Designing a minibinder for an Agromyces Hcp protein

How can a helical binder grip a surface of β-strands and loops where aromatic rings, charged side chains and backbone groups lie close together? It has to cover the oily parts while finding partners for the polar groups it takes away from water. The target posing this problem is an Hcp family type VI secretion system effector from Agromyces.

Target sequence: MNDMFIKIGAIKGESKDQQHPDEIEVLSWAWGESQAAGPGGSGPGGGPGSGGGAGKVSMQDFTFTHVLDVASPELMKACAAGTHLSEATFSARRSAPGQPDFLTVRLTDVTVSAVSTGGSHDDAAGFLETVALRFAKIRVEYRRQQSSGGLAAPSTFGWDLHANKGI

Starting minibinder, 89 residues: SKAKEAIQKMKDLYAEVTEKLKSMNYKEVKELYDKVMEEELDKIEKLIDSIEDENERALNKYYYIKLGLQLPQLFDKYLAERKKEEEAQ

Folding the sequences together gives this model.
């Protein structure tokens, strides 16, 4: 079980967590990248050094789900208006007392590219909303669990989509 | 190249772990988890850190982080199954 949160610019959610106050509580998230094959390439490509020609890295939008909350009208407005948001930060930790964040995803120069809200009269926990974020830069920090009970030093990934290079 | 070597090592680790888990009991799964997360991933990270090309290093680090997130999910699946099997006996 993981506790997950996202902070999107100044948009406030309903988190009462002491480490993530007023953030949006996240139920699920997804992000990935692929390297598109160059001209003449065919079939699915893999990581660096795979078959096919070199091409620009294709970044998927960062997507998450949350229960409809006080952030939802602002997310909808930001999407409709194409509002520029300087930063969004996703955080994940294990659900237990005193756990530190083991994963942090920082997005720079963000726009809300999609908001999709739905529900049923049978939904007891509220209505689900899916949000997609487009960005210019991404930085991921990951800390693997150690058997001693702490977290290792961070492993980092960063990418600048406009420059098509690691940062 | 070091970048191609690192990718292959990550693919091999995931495949090896997936195969080993099929025949392990609860205790063995927990022991393999500790070895993989502390030793095998550390070796791979060091290889990736030695990649000279910044873009190749960054893309390999992405796959490393993805692997580090996927492995616990795989292990948790088998831990839950093996615990149920022990309790049913």
């Amino acid at each position: 079980m993981n506790d997950m949160f996202i902070k999107i610019g100044a948009i406030k959610g309903e988190s009462k967590d002491q480490q993530h106050p007023d953030e949006i509580e996240v139920l699920s998230w997804a992000w990935g990248e692929s390297q598109a094959a160059g001209p003449g390439g065919s079939g699915p490509g893999g990581g660096p050094g795979s078959g096919g020609g070199a091409g620009k890295v294709s970044m998927q939008d960062f997507t998450f789900t949350h229960v409809l909350d006080v952030a939802s009208p602002e997310l909808m407005k930001a999407c409709a208006a194409g509002t520029h948001l300087s930063e969004a930060t996703f955080s994940a930790r294990r659900s237990a007392p005193g756990q530190p964040d083991f994963l942090t995803v920082r997005l720079t120069d963000v726009t809300v590219s999609a908001v999709s809200t739905g529900g049923s009269h049978d939904d007891a926990a509220g209505f689900l909303e899916t949000v997609a974020l487009r960005f210019a830069k991404i930085r991921v920090e990951y800390r693997r669990q150690q058997s001693s009970g702490g977290l290792a030093a961070p492993s980092t990934f960063g990418w600048d989509l406009h420059a098509n290079k690691g940062i | 190249s070091k970048a191609k070597e690192a990718i292959q090592k990550m693919k091999d680790l995931y495949a090896e772990v997936t195969e080993k888990l099929k025949s392990m009991n609860y205790k063995e799964v927990k022991e393999l988890y500790d070895k993989v997360m502390e030793e095998e991933l550390d070796k791979i990270e060091k290889l990736i850190d030695s990649i000279e090309d910044e873009n190749e290093r960054a893309l390999n680090k992405y796959y490393y982080i993805k692997l580090g997130l996927q492995l616990p999910q795989l292990f948790d699946k088998y831990l839950a199954e093996r615990k149920k099997e022990e309790e049913a006996q």

All structures and outcomes here come from computed models of the complex, with nothing measured. Each round alters the working design, the best one so far, and substituted residues always belong to the binder.

Round 1. Problem: Asn55, on helix 3, rests against target Trp159 and Lys165 and hydrogen-bonds to the backbone of Gly166. What does Asn55→Ala do? Solution: Predicted affinity falls sharply, and no reliable complex emerges. Alanine's side chain cannot hydrogen-bond, so a polar anchor is probably lost.

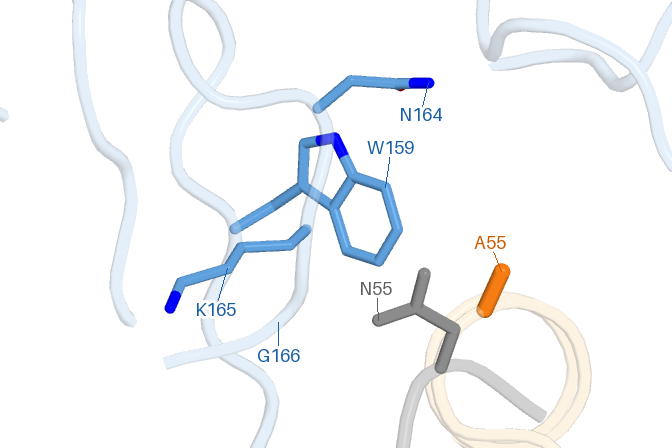
Asn55→Ala beside target Trp159, Asn164, Lys165 and Gly166, with the old side chain gray, the new one orange and target residues blue. Throughout, dashed lines are the polar contacts of just the one model drawn; the description keeps to bonds found in a majority of the models.

Round 2. Problem: Leu41 grazes target Arg144, Glu45 forms a salt bridge with it, and Tyr64 hydrogen-bonds to it; the latter two also contact target Ser155. What follows from Leu41→Ala, Glu45→Met and Tyr64→Arg? Solution: The calculation strongly disfavors the trio and cannot place the binder with confidence. Removing an acid and adding a base near an arginine may be costly, though the individual effects are not separated.

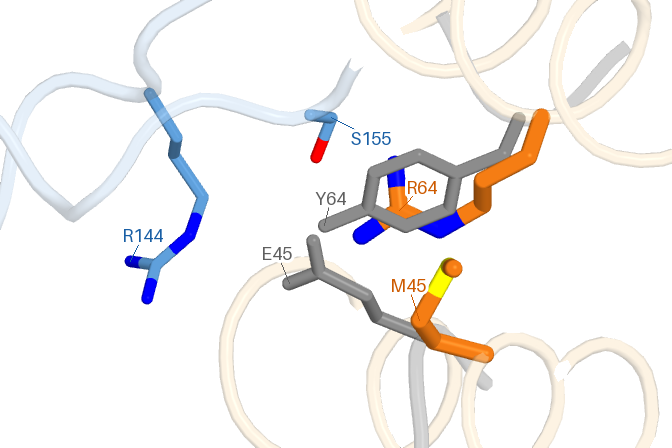
Glu45→Met and Tyr64→Arg with target Arg144 and Ser155.

Round 3. Problem: Along helix 3, Lys61 meets target Phe157, Ile65 meets target Val140, Tyr142 and Thr156, and Leu69 meets target Trp29, Phe102, Leu103 and Tyr142. How do Lys61→Met, Ile65→Leu and Leu69→Phe fare? Solution: This is a far poorer predicted binder, with no dependable pose. All the new side chains are hydrophobic, which suggests that oiliness alone is insufficient and shape also matters.

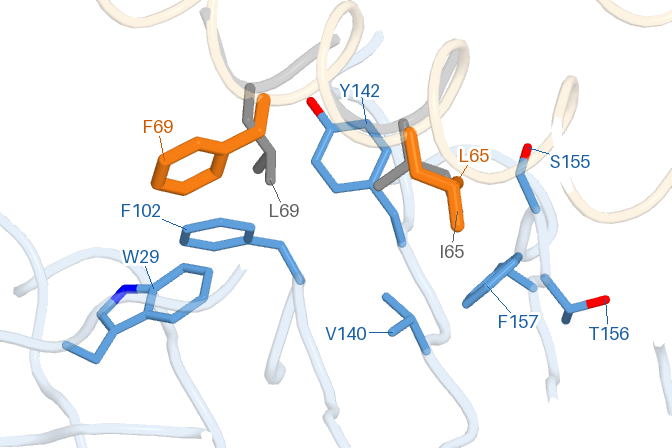
Ile65→Leu and Leu69→Phe among target residues including Trp29, Phe102, Val140 and Tyr142.

Round 4. Problem: Leu41, on helix 2, only brushes target Arg144. What comes of Leu41→Lys? Solution: The variant is expected to be a much weaker binder. Its placement is uncertain, but repulsion between the lysine and the target arginine is a plausible cause.

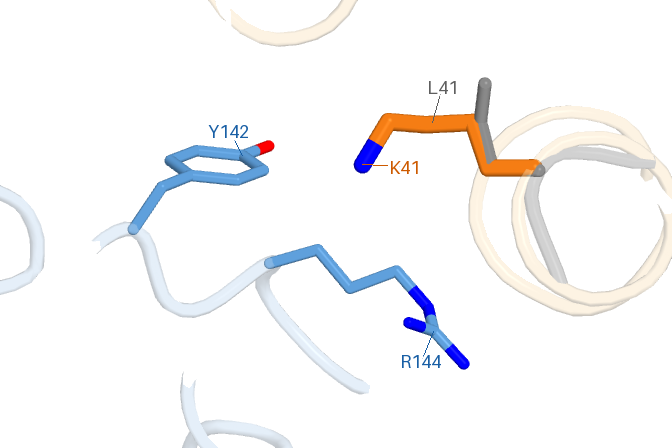
Leu41→Lys, overlaid on the earlier pose, near target Tyr142 and Arg144.

Round 5. Problem: Asp34, on helix 2, lightly touches target Ser147. Does Asp34→Asn matter? Solution: Predicted affinity is essentially unchanged, and the working design keeps aspartate. Asparagine makes the same faint contact, so the charge seems unimportant here.

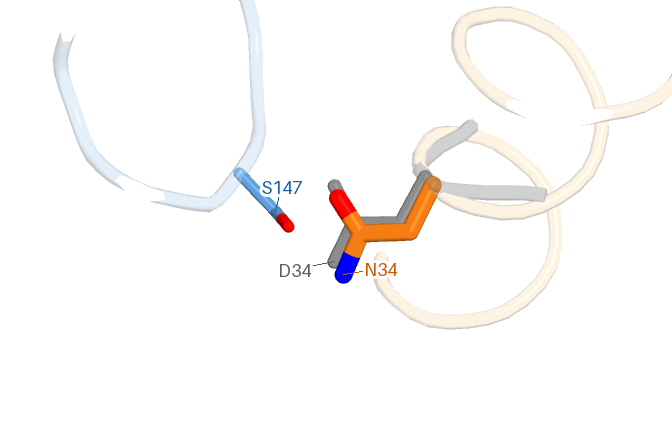
Asp34→Asn next to target Ser147.

Round 6. Problem: Ile7, on helix 1, has no consistent contact with the target. What does Ile7→Asp bring? Solution: Predicted affinity rises, and Asp7 enters the working design. It skims target Gly49 and Ser50, while binder Asp76 gains a salt bridge to target Arg94. The benefit may be indirect, since the local contacts hardly explain it.

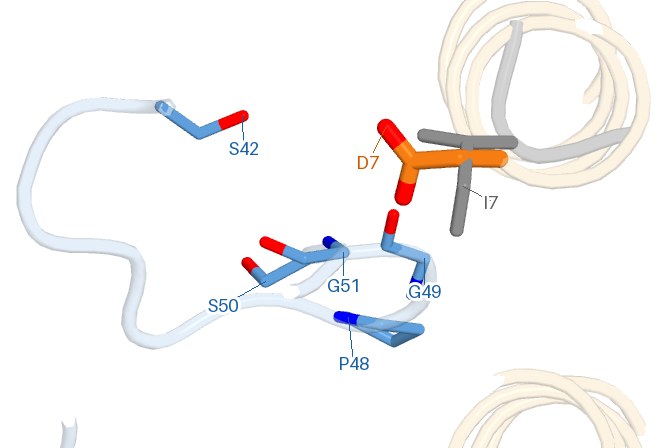
Ile7→Asp near target Ser42, Pro48, Gly49, Ser50 and Gly51.

Round 7. Problem: Ile65 sits against target Val140 and Tyr142. What happens with Ile65→Ser? Solution: The variant is far inferior by the score and has no trustworthy bound arrangement. Small, polar serine probably leaves this hydrophobic patch of strand poorly covered.

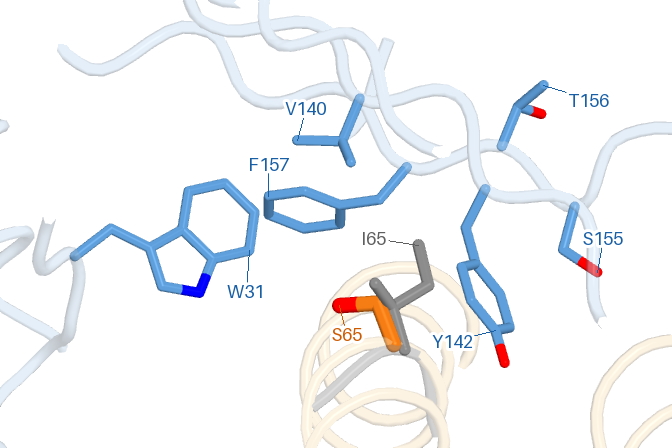
Ile65→Ser, overlaid on the earlier pose, with target residues including Val140, Tyr142 and Phe157.

Round 8. Problem: Glu45, on helix 2, pairs with the charge of target Arg144 and hydrogen-bonds to target Ser155. How does Glu45→Thr compare? Solution: Predicted affinity falls. Threonine scarcely reaches Ser155, and binder Lys61, Tyr64 and Leu69 lose contacts with target Phe157, Arg144 and Phe102, respectively. A short, neutral side chain cannot keep the salt bridge, which may also help seat the neighboring helix.

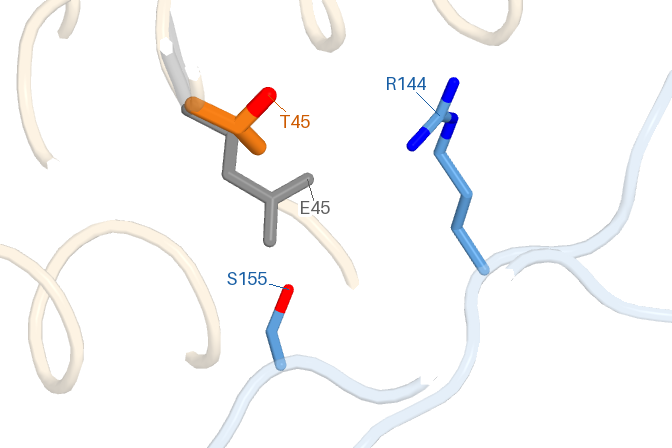
Glu45→Thr facing target Arg144 and Ser155.

Round 9. Problem: Tyr62, on helix 3, lies against target Trp31, Gly32, Glu33 and Phe157 and hydrogen-bonds to the Glu33 backbone. What is the effect of Tyr62→Leu? Solution: The calculation favors it, and it is carried forward. Leucine gives up the hydrogen bond and the Gly32 contact but keeps the other packing. Binder Lys66 gains a salt bridge to target Glu33, while binder Asp76 loses its bridge to Arg94. A smaller hydrophobe may fit the aromatic rings while leaving room for the new charge pair.

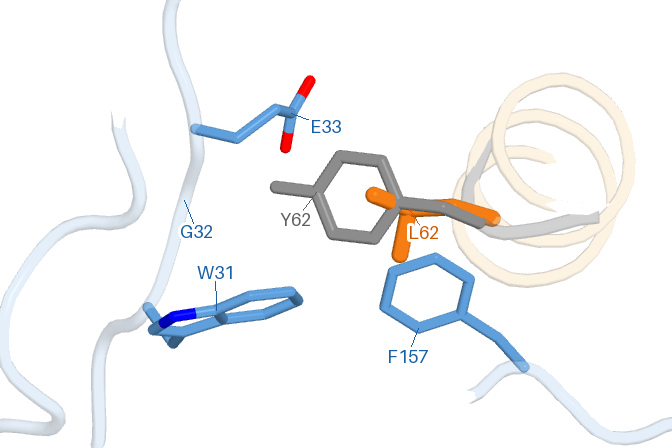
Tyr62→Leu with target Trp31, Gly32, Glu33 and Phe157.

Round 10. Problem: Leu41 now leans on target Arg144, Tyr64 contacts target Arg144 and Ser155, and the Gly68 backbone hydrogen-bonds to target Tyr142. What do Leu41→Glu, Tyr64→Glu and Gly68→Phe do together? Solution: Predicted affinity falls steeply, leaving no convincing complex. A ring replacing glycine could obstruct close approach, or the acids could crowd binder Glu45; this round cannot distinguish the two.

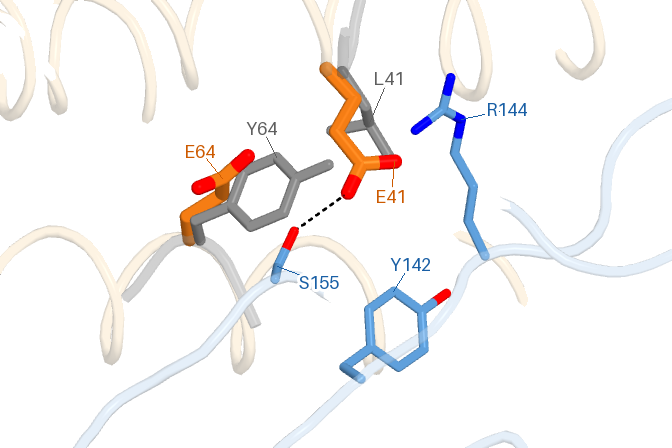
Leu41→Glu and Tyr64→Glu around target Tyr142, Arg144 and Ser155.

Round 11. Problem: Pro72, within helix 3, makes no lasting target contact. Where does Pro72→Gln lead? Solution: The variant is expected to be a much stronger binder and becomes the working design. Gln72 lies against target Gln145, and the bridge from binder Asp76 to target Arg94 returns. Proline lacks the backbone NH that helices use for hydrogen bonding, so replacing it may also make this stretch more regular.

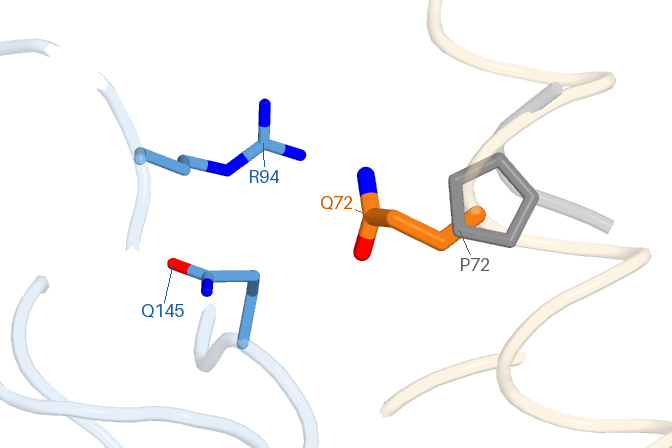
Pro72→Gln near target Arg94 and Gln145.

Round 12. Problem: Glu38, on helix 2, touches target Gln146 and hydrogen-bonds to the backbone of target Ser147. What does Glu38→Gly change? Solution: The two designs are about level by the score, so Glu38 stays. Glycine merely grazes target Arg144, and binder Glu54 leaves target Gly166. Those lost contacts apparently contribute little on balance.

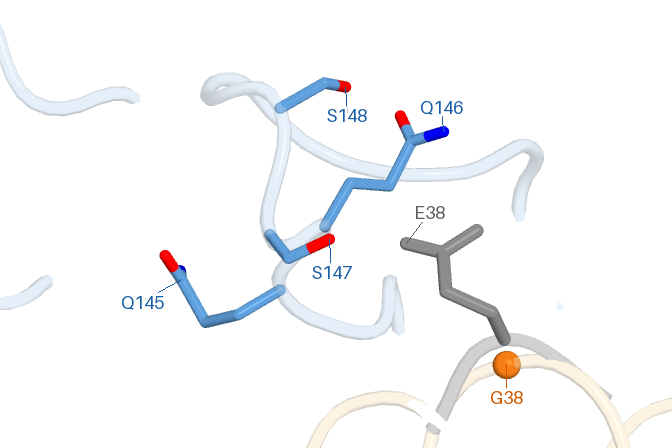
Glu38→Gly beside target Gln145, Gln146, Ser147 and Ser148.

Round 13. Problem: Leu62 rests on target Trp31 and Phe157, while Tyr33 and Tyr63 brush target Gln145 and Glu33, respectively. How do Tyr33→Arg, Leu62→Gly and Tyr63→Arg turn out? Solution: They are heavily disfavored by the calculation, and the pose is unresolved. Glycine would remove packing and could loosen the helix, but either arginine may share the blame.

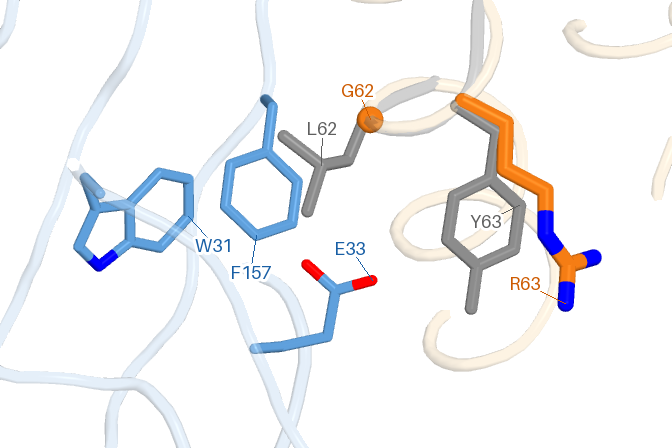
Leu62→Gly and Tyr63→Arg, overlaid on the earlier pose, with target Trp31, Glu33 and Phe157.

Round 14. Problem: Ala3 and Lys4, on helix 1, lack steady target contacts, while Tyr64, on helix 3, hydrogen-bonds to target Arg144 and covers target Ser155. What results from Ala3→Pro, Lys4→Met and Tyr64→Phe? Solution: This is a better predicted binder, and all three join the working design. Phe64 still covers Ser155 without the hydrogen bond, and Pro3 and Met4 remain unengaged. Binder Tyr33 and Asp34 gain hydrogen bonds to the target's Gln145 backbone and Ser147, respectively, as some packing on that loop disappears. A small resettling may explain the gain, which cannot be credited to any one substitution.

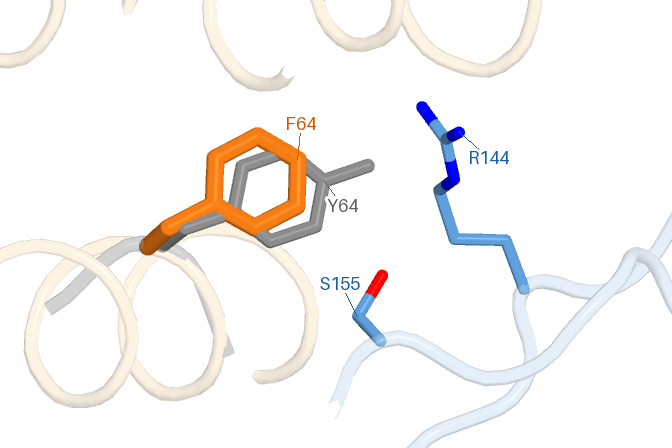
Tyr64→Phe with target Arg144 and Ser155.

Round 15. Problem: Glu45 still engages target Arg144 and Ser155. What does Glu45→Lys do? Solution: Predicted affinity falls a long way, and no credible pose is found. Like threonine, lysine cannot make the salt bridge, and it probably adds repulsion from the arginine.

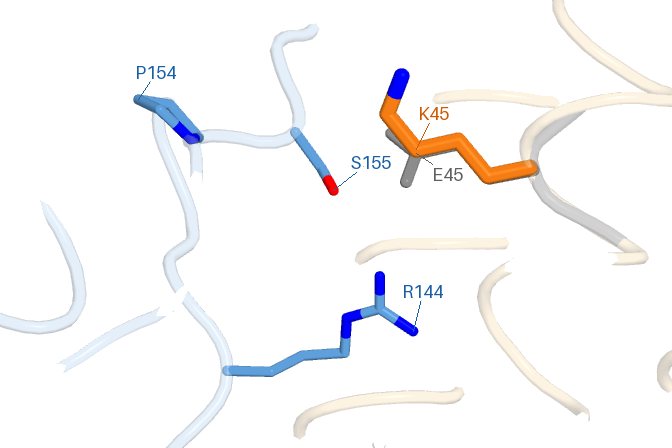
Glu45→Lys, overlaid on the earlier pose, near target Arg144, Pro154 and Ser155.

Round 16. Problem: Asn55 contacts target Trp159 and Lys165 and now hydrogen-bonds to the backbones of target Asn164 and Gly166. How does Asn55→Leu perform? Solution: It is far inferior by the score. Leucine keeps only the Trp159 contact, and binder Glu54, Leu59 and Lys61 come away from target Gly166, Trp159 and Phe157, respectively. Taken with the alanine result, this suggests that the site needs the amide's hydrogen bonds more than its bulk.

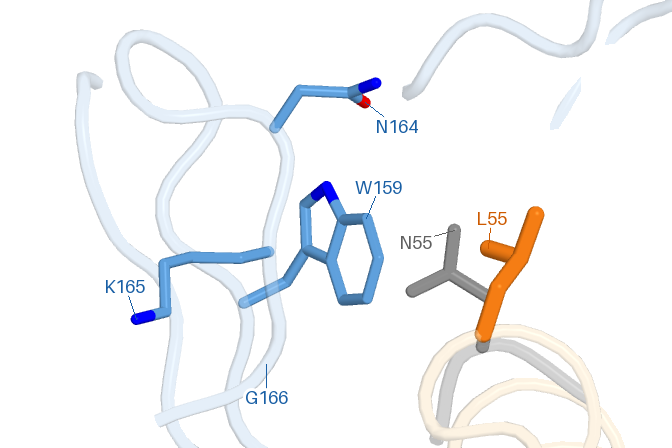
Asn55→Leu among target Trp159, Asn164, Lys165 and Gly166.

Round 17. Problem: Asp42 now just reaches target Arg144, Glu45 holds target Arg144 and Ser155, and Glu56 has no regular target partner. What about Asp42→Trp, Glu45→Lys and Glu56→Met? Solution: A much weaker binder is expected. Trp42 and Met56 find no stable contacts, and Lys45 only skims Ser155. Binder Glu38 takes up a salt bridge with Arg144, but binder Leu41, Glu54 and Lys61 lose packing. Given round 15, the charge reversal at position 45 could suffice to explain this.

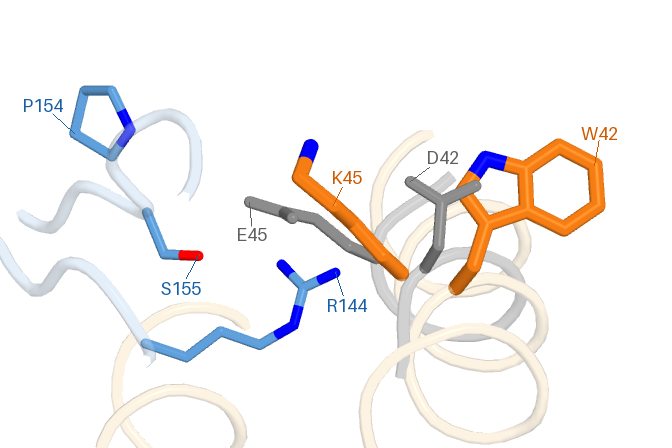
Glu45→Lys and Asp42→Trp with target Arg144, Pro154 and Ser155.

The best design overall is the one from round 14, a far better predicted binder than the start, with a confidently modelled interface. It carries Ala3→Pro, Lys4→Met, Ile7→Asp, Tyr62→Leu, Tyr64→Phe and Pro72→Gln.

Final sequence: SKPMEADQKMKDLYAEVTEKLKSMNYKEVKELYDKVMEEELDKIEKLIDSIEDENERALNKLYFIKLGLQLQQLFDKYLAERKKEEEAQ

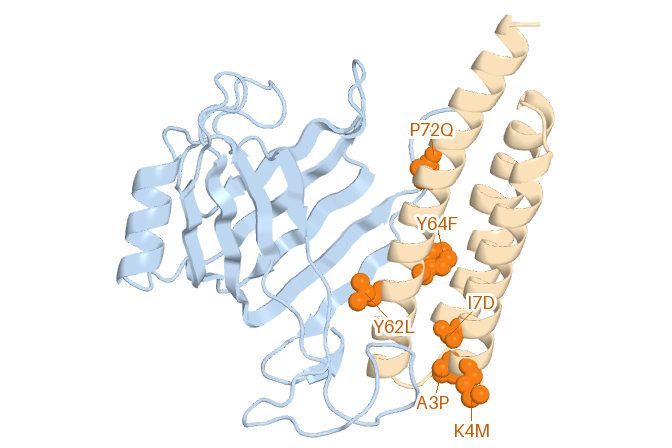
The whole final complex, with the target pale blue, the binder pale orange and side chains that differ from the start as orange spheres.

What does this target want from a binder? The predictions favor a fitted hydrophobic face on helix 3, with Leu62 against target Trp31 and Phe157, and Ile65 against target Val140 and Tyr142. Binder Phe64, Gly68 and Leu69 extend that face, although none is tested alone. Two polar anchors accompany it: the Asn55 amide, bonded to the target backbone at Asn164 and Gly166, and the Glu45 acid, paired with target Arg144. Glutamine is preferred to proline at binder position 72, and aspartate to isoleucine at 7, while positions 34 and 38 tolerate the changes tried. The predictions argue against positive charge at binder positions 41 and 45, a small polar residue at 65, and a nonpolar one at 55.